Fitting a Nanobody to a PARP-Type Domain from Gluconobacter

A protein surface rich in carboxylates poses a chemical problem: water solvates these groups well, and a binder must repay the cost of displacing it. The site considered here, on a PARP-type domain-containing protein from Gluconobacter, mixes acidic side chains with aromatic, aliphatic and basic ones, spread over helices, strands and loops. The binder is a nanobody of 122 residues, numbered sequentially along its chain, as is the target. All structures and binding effects are model predictions, and experiments might show something different.

The target sequence is: MGFYSEKLVTPRKRHLCDACLKFINPVETYLRAAGVSDGDFWSGAYHPDCREWEVKANREEHGYFSDDWTPLHELVTECDEVLNNAPKSVRDRFKPAGDPA

The starting nanobody is: QVQLVESGGGVVQAGGSLRLSCAASGSKWRPYAAAWYRQAPGNVRRLVAAIAVATGEANYEDSVRGRFTISRDNAENTVSLQMNSLKPEDTAIYYCNVGTVDSRTGPRRQSWGQGTQVTVSS

The two are predicted to dock like this:
Amino acid sequence: MGFYSEKLVTPRKRHLCDACLKFINPVETYLRAAGVSDGDFWSGAYHPDCREWEVKANREEHGYFSDDWTPLHELVTECDEVLNNAPKSVRDRFKPAGDPA
Amino acid sequence: QVQLVESGGGVVQAGGSLRLSCAASGSKWRPYAAAWYRQAPGNVRRLVAAIAVATGEANYEDSVRGRFTISRDNAENTVSLQMNSLKPEDTAIYYCNVGTVDSRTGPRRQSWGQGTQVTVSS
């Protein structure tokens, strides 16, 4: 049994998204998630769409009853379908700079 | 718990170079990302550069892109920041941090270290 919370925040400074490892710019609303699991505190900052996809991808890759967790930026290197099936906004964050929109 | 030790700061003239290092030890969690931040006098700590551990992909604040290079050495469990073409505006205390992940929880932030001072004189 643990604790979990999340909230949307509009930041005053740039943050790093823990799912895609791209910057969250100051005017962007981001998701702050935190919890306690087995006595260990954790916290992260996320683009909301990146976090939603990260949760879904982990369930598909690890199964419904698994406790395993792999950050999204690692999942996309391990399985092409994770990136290919992601929403466009999420996919675009993994494109090299200079690609056409 | 991860212990972070920043080093490599100093006083350098404008146009010069410094290489910062951050050693991480003692983690029961695996790192997935590392980052450098800096705090100039009277300002909040701000993100400068970040690197993904799995891919080596790096991201930079606009004011340092092209001049700073973040890199990692997984064998030594260190991350470095090569700073070239230094300007007085780069004067700050530089801090590193790592994101770690437990297989069952999520990212875990480490406590800030003391940092390393970089002073760029003209």

Each mutant is compared with the parent sequence, meaning the best design so far.

As a result of Val101Ile, in CDR3, predicted affinity decreases. The valine rests against Pro71 in a target loop, whereas the mutant cannot be placed on the target with confidence. Isoleucine is just one methylene larger, which suggests that this contact has little room to spare. Valine stays.

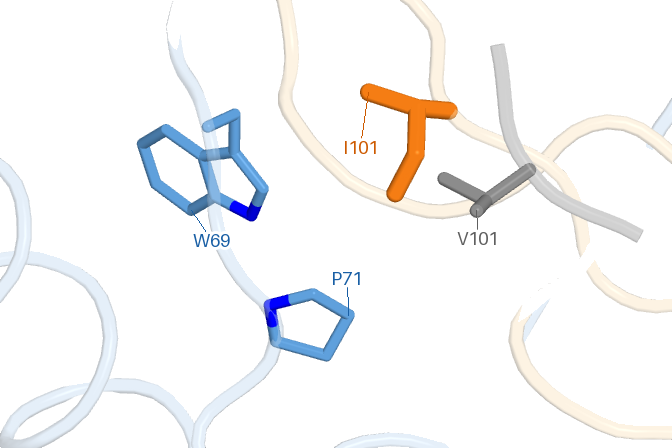
Val101Ile beside target Trp69 and Pro71, with the old side chain in gray, the new one in orange and target residues in blue. These views use one predicted model apiece and draw its polar contacts as dashes; some don't hold up in repeat predictions, and the text doesn't count them.

Following Ser103Tyr, also in CDR3, predicted binding is reduced. The serine forms a backbone-to-backbone hydrogen bond with target Trp69, and the mutant has no reliable binding geometry. Tyrosine has the same backbone groups, so its bulky ring may be preventing the two loops from approaching closely. Serine is retained.

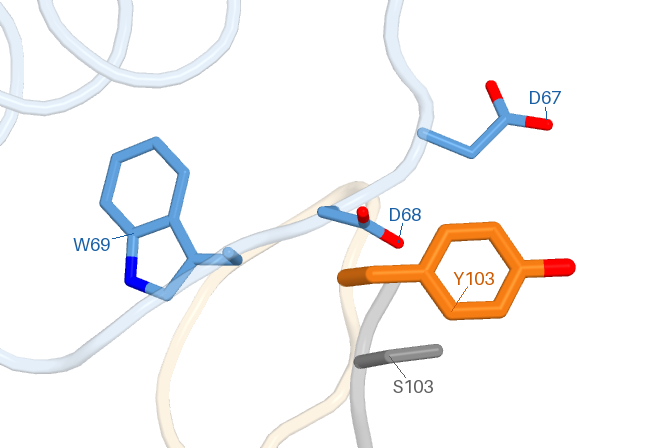
Ser103Tyr with target Asp67, Asp68 and Trp69.

If Asn59Ile is made in CDR2, the nanobody is expected to bind far worse. The asparagine hydrogen-bonds to the backbone of target Leu21 and lies against Phe23 on the same strand. The mutant's placement is uncertain, but isoleucine has no side-chain donor, and the loss of that hydrogen bond is a plausible cause. The substitution is dropped.

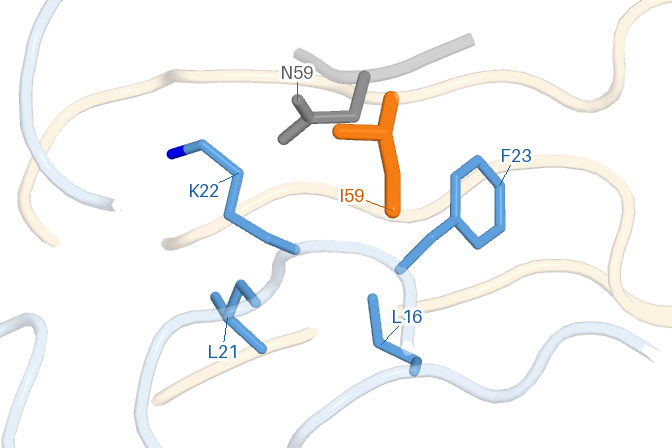
Asn59Ile with target Leu16, Leu21, Lys22 and Phe23.

In the presence of Tyr32Asn, in CDR1, modelled binding appears greatly diminished. The tyrosine hydrogen-bonds to target Asp18 and also contacts Leu21, Pro71 and His73, linking separate stretches of the target chain. With asparagine, no dependable complex emerges. A short amide probably cannot match either the reach of the hydroxyl or the broad face of the ring, and tyrosine remains.

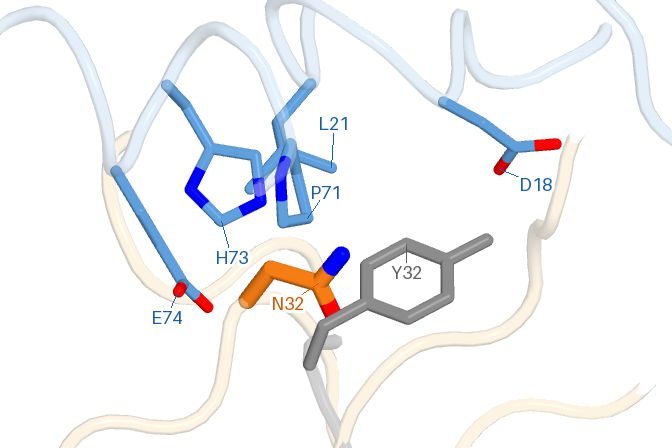
Tyr32Asn among target Asp18, Leu21, Pro71, His73 and Glu74.

Pro107Ile, in CDR3, likely leaves complex formation about unaffected. The proline lies against target Asp18, Trp42 and Tyr46 and makes a backbone hydrogen bond with Ser43. Isoleucine instead meets Ser37 and Trp42, which binder Thr105 relinquishes, while binder Arg108 takes up Asp18 and Tyr46. The loop seems to redistribute its contacts without net gain, so the parent sequence stands.

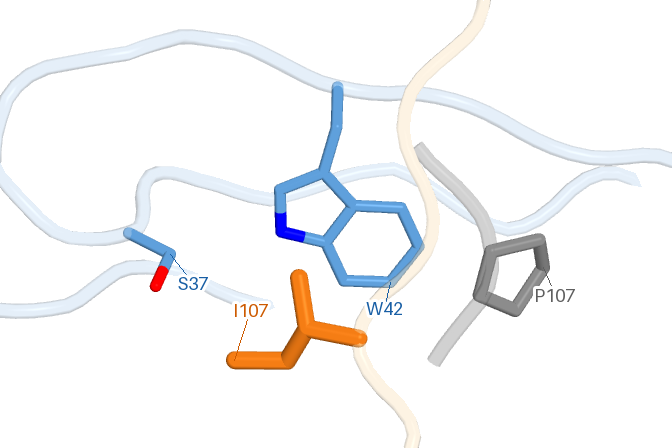
Pro107Ile near target Ser37 and Trp42, with the old binder laid onto the new pose.

It seems from the prediction that Glu57Lys in CDR2 and Thr105Leu in CDR3, placed together in the parent sequence, are highly unfavorable to binding. Glu57 forms a salt bridge with target Lys22, and Thr105 sits against target Ser37 and Trp42. The double mutant finds no well-defined position. Charge reversal could repel Lys22, and leucine could crowd a partly polar spot, but the two effects cannot be separated. Neither substitution is kept.

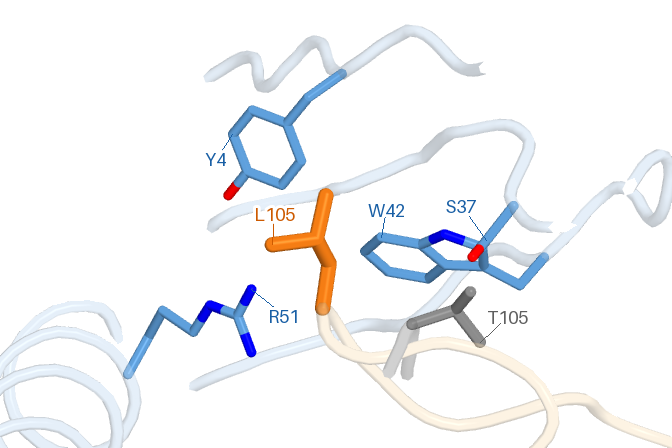
Thr105Leu with target Tyr4, Ser37, Trp42 and Arg51.

As a result of Ala54Lys, in CDR2, computed affinity increases. Alanine only grazes target Glu74. Lysine extends along that residue, hydrogen-bonds to Thr77 and forms a salt bridge with Glu78. A long, positive side chain appears to complement this acidic helix face, at least in the present background, and Lys54 enters the parent sequence.

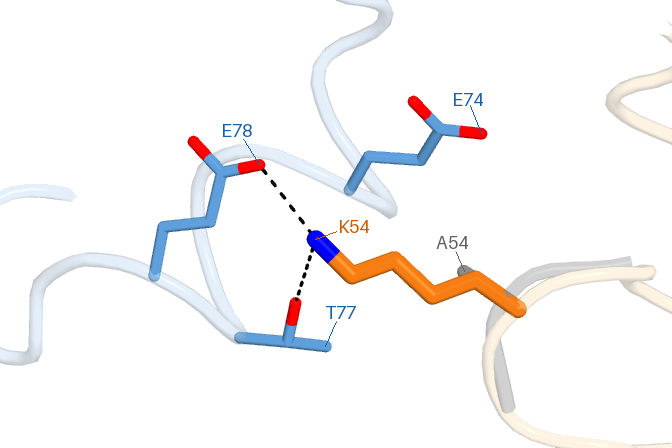
Ala54Lys against target Glu74, Thr77 and Glu78.

Following Pro107Gly, in CDR3, predicted binding is enhanced. Glycine gives up the proline's contacts, apart from a faint one with target Trp42. However, binder Trp29 now reaches Trp42, Ser103 meets target Asp68, and Arg108 hydrogen-bonds to the backbone of target Asp18. Some contacts lapse, including the bond from Lys54 to target Thr77. Since isoleucine brought no such benefit, glycine's small size and backbone freedom may be what lets neighboring residues settle. Gly107 is carried forward.

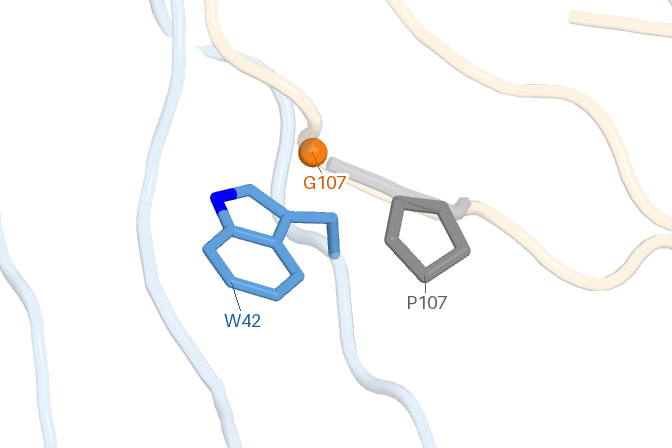
Pro107Gly near target Trp42, with the old binder laid onto the new pose.

If Ala52Thr in CDR2 and Gly107Thr in CDR3 are made together, the nanobody is predicted to bind far worse. Ala52 makes only glancing contact with target Leu21 and His73, as Gly107 does with Trp42, and the mutant's binding mode is unresolved. A branched side chain might crowd position 52 or restrict the loop at 107; either or both could be responsible. Both substitutions are discarded.

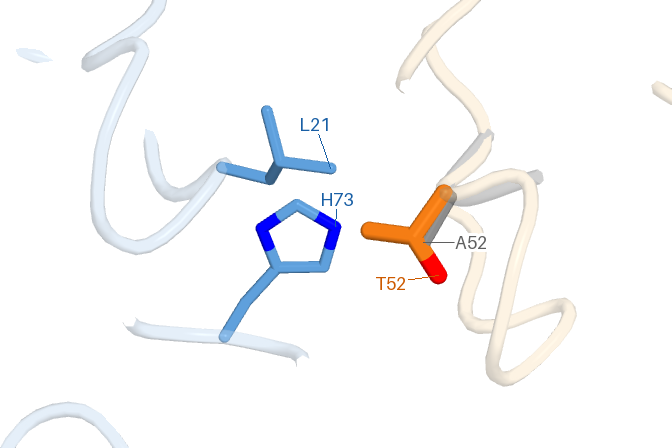
Ala52Thr near target Leu21 and His73, with the mutant laid onto the earlier design's pose.

In the presence of Gly99Arg, in CDR3, computed binding appears enhanced. Glycine has no persistent contact, whereas arginine lies along target Leu16 and forms a salt bridge with Asp18. Its hydrocarbon stem and charged tip seem well matched to this pairing of a nonpolar and an acidic residue. Nearby contacts shift, with binder Tyr32 no longer resting on Asp18 and Arg108 gaining target Trp42. Arg99 joins the parent sequence.

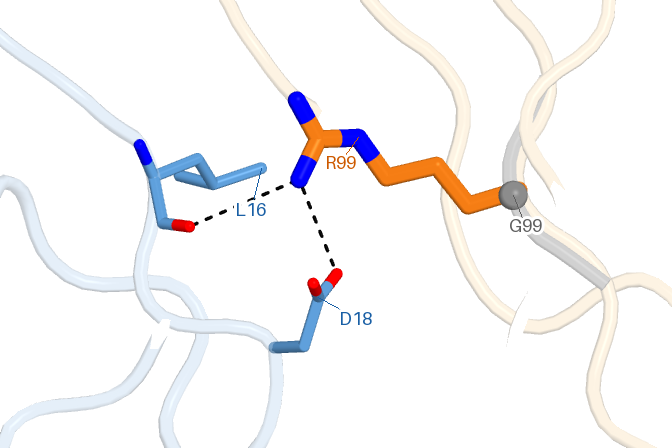
Gly99Arg with target Leu16 and Asp18.

Gly106Tyr, in CDR3, likely disfavors complex formation. The glycine lightly brushes target Trp42, Tyr46 and Trp69, but tyrosine fails to engage these rings and merely skims Ser37. Binder Lys28 and Arg104 both lose salt bridges to target Asp38. The large side chain may displace the loop, and glycine is kept.

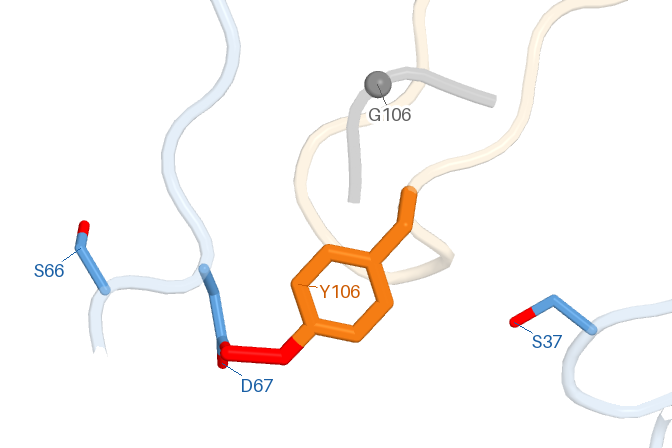
Gly106Tyr near target Ser37, Ser66 and Asp67, with the old binder laid onto the new pose.

It seems that Ala52Ser, in CDR2, is nearly inconsequential for predicted binding. The new hydroxyl hydrogen-bonds to target His73, which alanine hardly reached, and binder Ser103 and Arg104 gain contacts with target Asp68 and Asp67, respectively. Meanwhile, the salt bridge from Lys28 to target Asp38 disappears, as do the contacts of Trp29 and Thr105 with target Ser37. Gains and losses apparently cancel, and the parent sequence is unchanged.

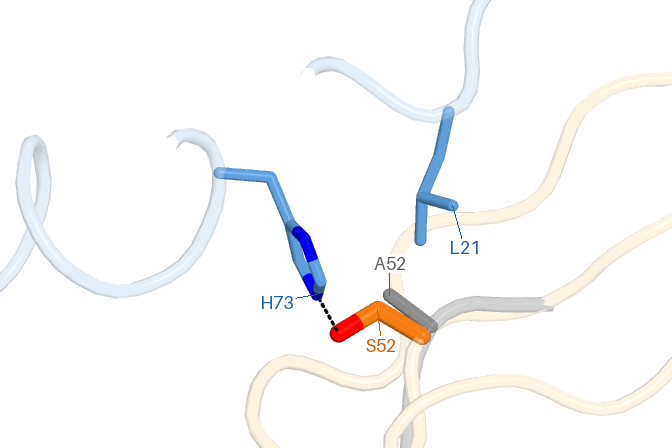
Ala52Ser with target Leu21 and His73.

As a result of Ala52Ser combined with Thr105Asn in CDR3, predicted affinity increases. Ser52 again bonds to target His73, and Asn105 preserves the hydrogen bond that threonine made to target Ser37. Binder Trp29, Tyr32 and Ser103 recover their respective contacts with target Trp42, Asp18 and Asp68, although Lys28 loses Asp38 and Arg108 loses Trp42. Serine alone was neutral, so asparagine seems to contribute, but whether it needs the serine is untested. Both are carried forward.

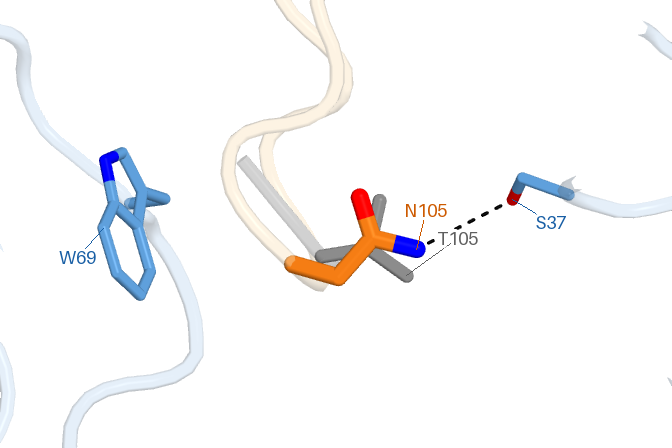
Thr105Asn with target Ser37 and Trp69.

Following Asn59Arg, in CDR2, modelled binding is essentially unaltered. Arginine keeps the hydrogen bond to the backbone of target Leu21 and the contact with Phe23. It adds a salt bridge to target Asp99, perhaps offset by its closeness to the positive Lys22. Taken with the isoleucine mutant, this suggests that a hydrogen-bond donor matters more here than size. Asparagine stays.

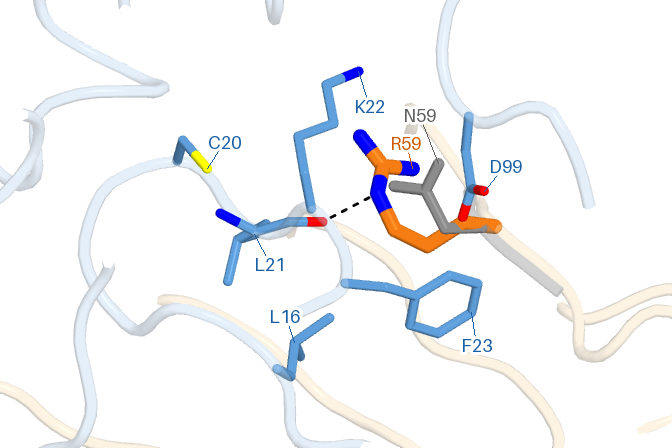
Asn59Arg with target Leu16, Cys20, Leu21, Lys22, Phe23 and Asp99.

If the CDR2 reversion Lys54Ala is made, the nanobody is expected to bind about equally well. Alanine still touches target Glu74, but the salt bridge to Glu78 is gone, and binder Trp29 shifts from target Ser37 to Asp40. The contacts do not explain why a lysine that helped earlier is now dispensable; a substitution's value can depend on its background. With nothing gained by reverting, Lys54 remains.

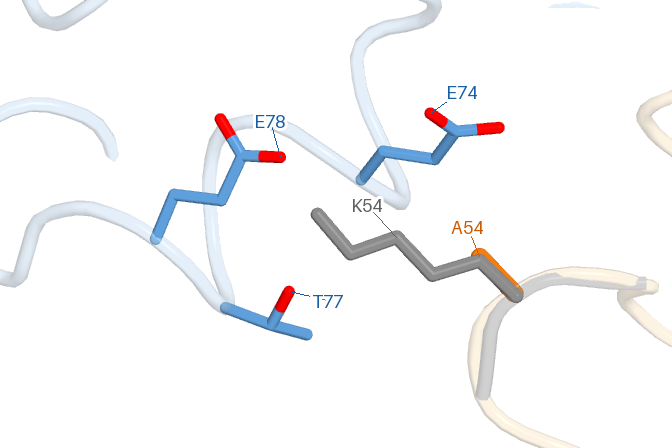
Lys54Ala against target Glu74, Thr77 and Glu78.

In the presence of Arg108Asn, in CDR3, predicted binding appears sharply diminished. By now the arginine lies against target Asp18, Gly44, Tyr46 and Pro71, hydrogen-bonds to the backbones of Asp18 and Ser43, and forms a salt bridge with Glu54, despite the nearby target Arg51. Asparagine keeps only hydrogen bonds to Asp18 and Ser43, and binder Lys28 and Trp29 also lose contacts. It probably lacks the length and charge that this position needs, so arginine is retained.

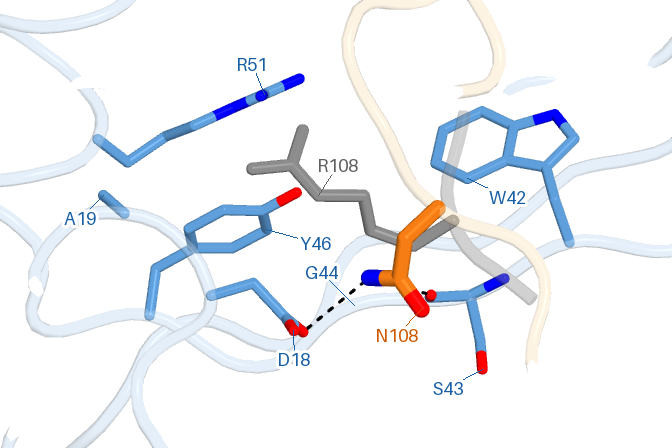
Arg108Asn with target Asp18, Ala19, Trp42, Ser43, Gly44, Tyr46 and Arg51.

Arg30His, in CDR1, likely disfavors complex formation. Arginine forms a salt bridge with Glu74 on the target helix, while the shorter, mostly neutral histidine makes no lasting contact. Binder Lys28 also loses target Asp40, and Trp29 loses Ser37 and Trp42, so the salt bridge may help position this whole stretch of CDR1. Arg30 stays.

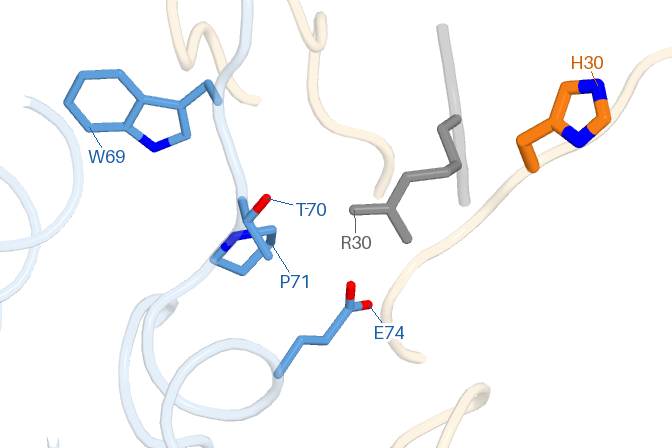
Arg30His near target Trp69, Thr70, Pro71 and Glu74.

It seems that Arg108Tyr, in CDR3 of the parent sequence, is strongly unfavorable to computed binding. Of the arginine's many partners, tyrosine contacts only target Asp18, and Lys28 and Trp29 again lose their hold. New contacts from binder Val101 to target Trp69 and from Gly106 to target Arg51 do not compensate. Neither a small amide nor a large ring replaces arginine, which points to its combination of flexible reach, charge and hydrogen bonding. The substitution is rejected.

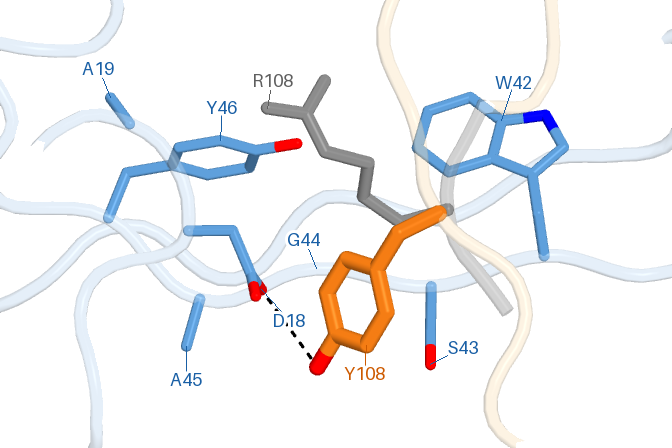
Arg108Tyr with target Asp18, Ala19, Trp42, Ser43, Gly44, Ala45 and Tyr46.

The best design overall carries Ala52Ser, Ala54Lys, Gly99Arg, Thr105Asn and Pro107Gly. It has a confidently modelled interface and is predicted to bind far better than the starting nanobody.

Its sequence is: QVQLVESGGGVVQAGGSLRLSCAASGSKWRPYAAAWYRQAPGNVRRLVAAISVKTGEANYEDSVRGRFTISRDNAENTVSLQMNSLKPEDTAIYYCNVRTVDSRNGGRRQSWGQGTQVTVSS

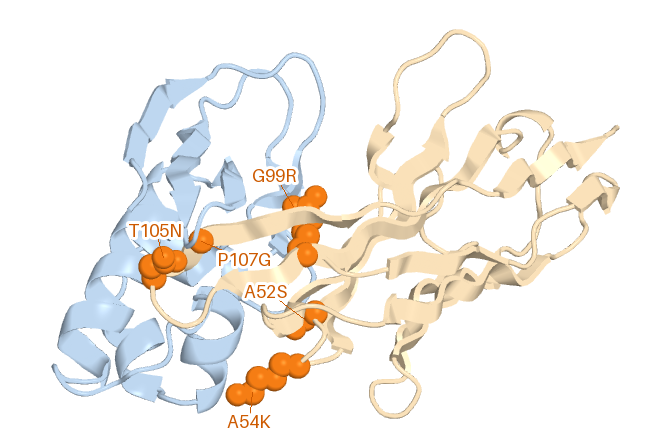
The final complex, with the target in pale blue, the nanobody in pale orange and side chains that differ from the start as orange spheres.

For this target, the predictions favor long, positive side chains directed at particular carboxylates: binder Arg108 toward target Glu54, Arg99 toward Asp18, and Arg30 toward Glu74. Lysine at binder position 54 suits the acidic helix but appears optional in the finished design. The predictions also favor Tyr32 among target Asp18, Leu21, Pro71 and His73, and a hydrogen-bond donor at binder position 59 for the backbone of target Leu21.

Elsewhere, compact side chains are preferred: valine at 101, serine at 103, glycine at 106 and 107, and the polar pair Ser52 and Asn105, facing target His73 and Ser37. The changes to avoid, by these predictions, are added bulk at 101, 103 or 106, a nonpolar residue at 59, a small replacement for Tyr32, and loss of the arginine at 30 or, especially, 108.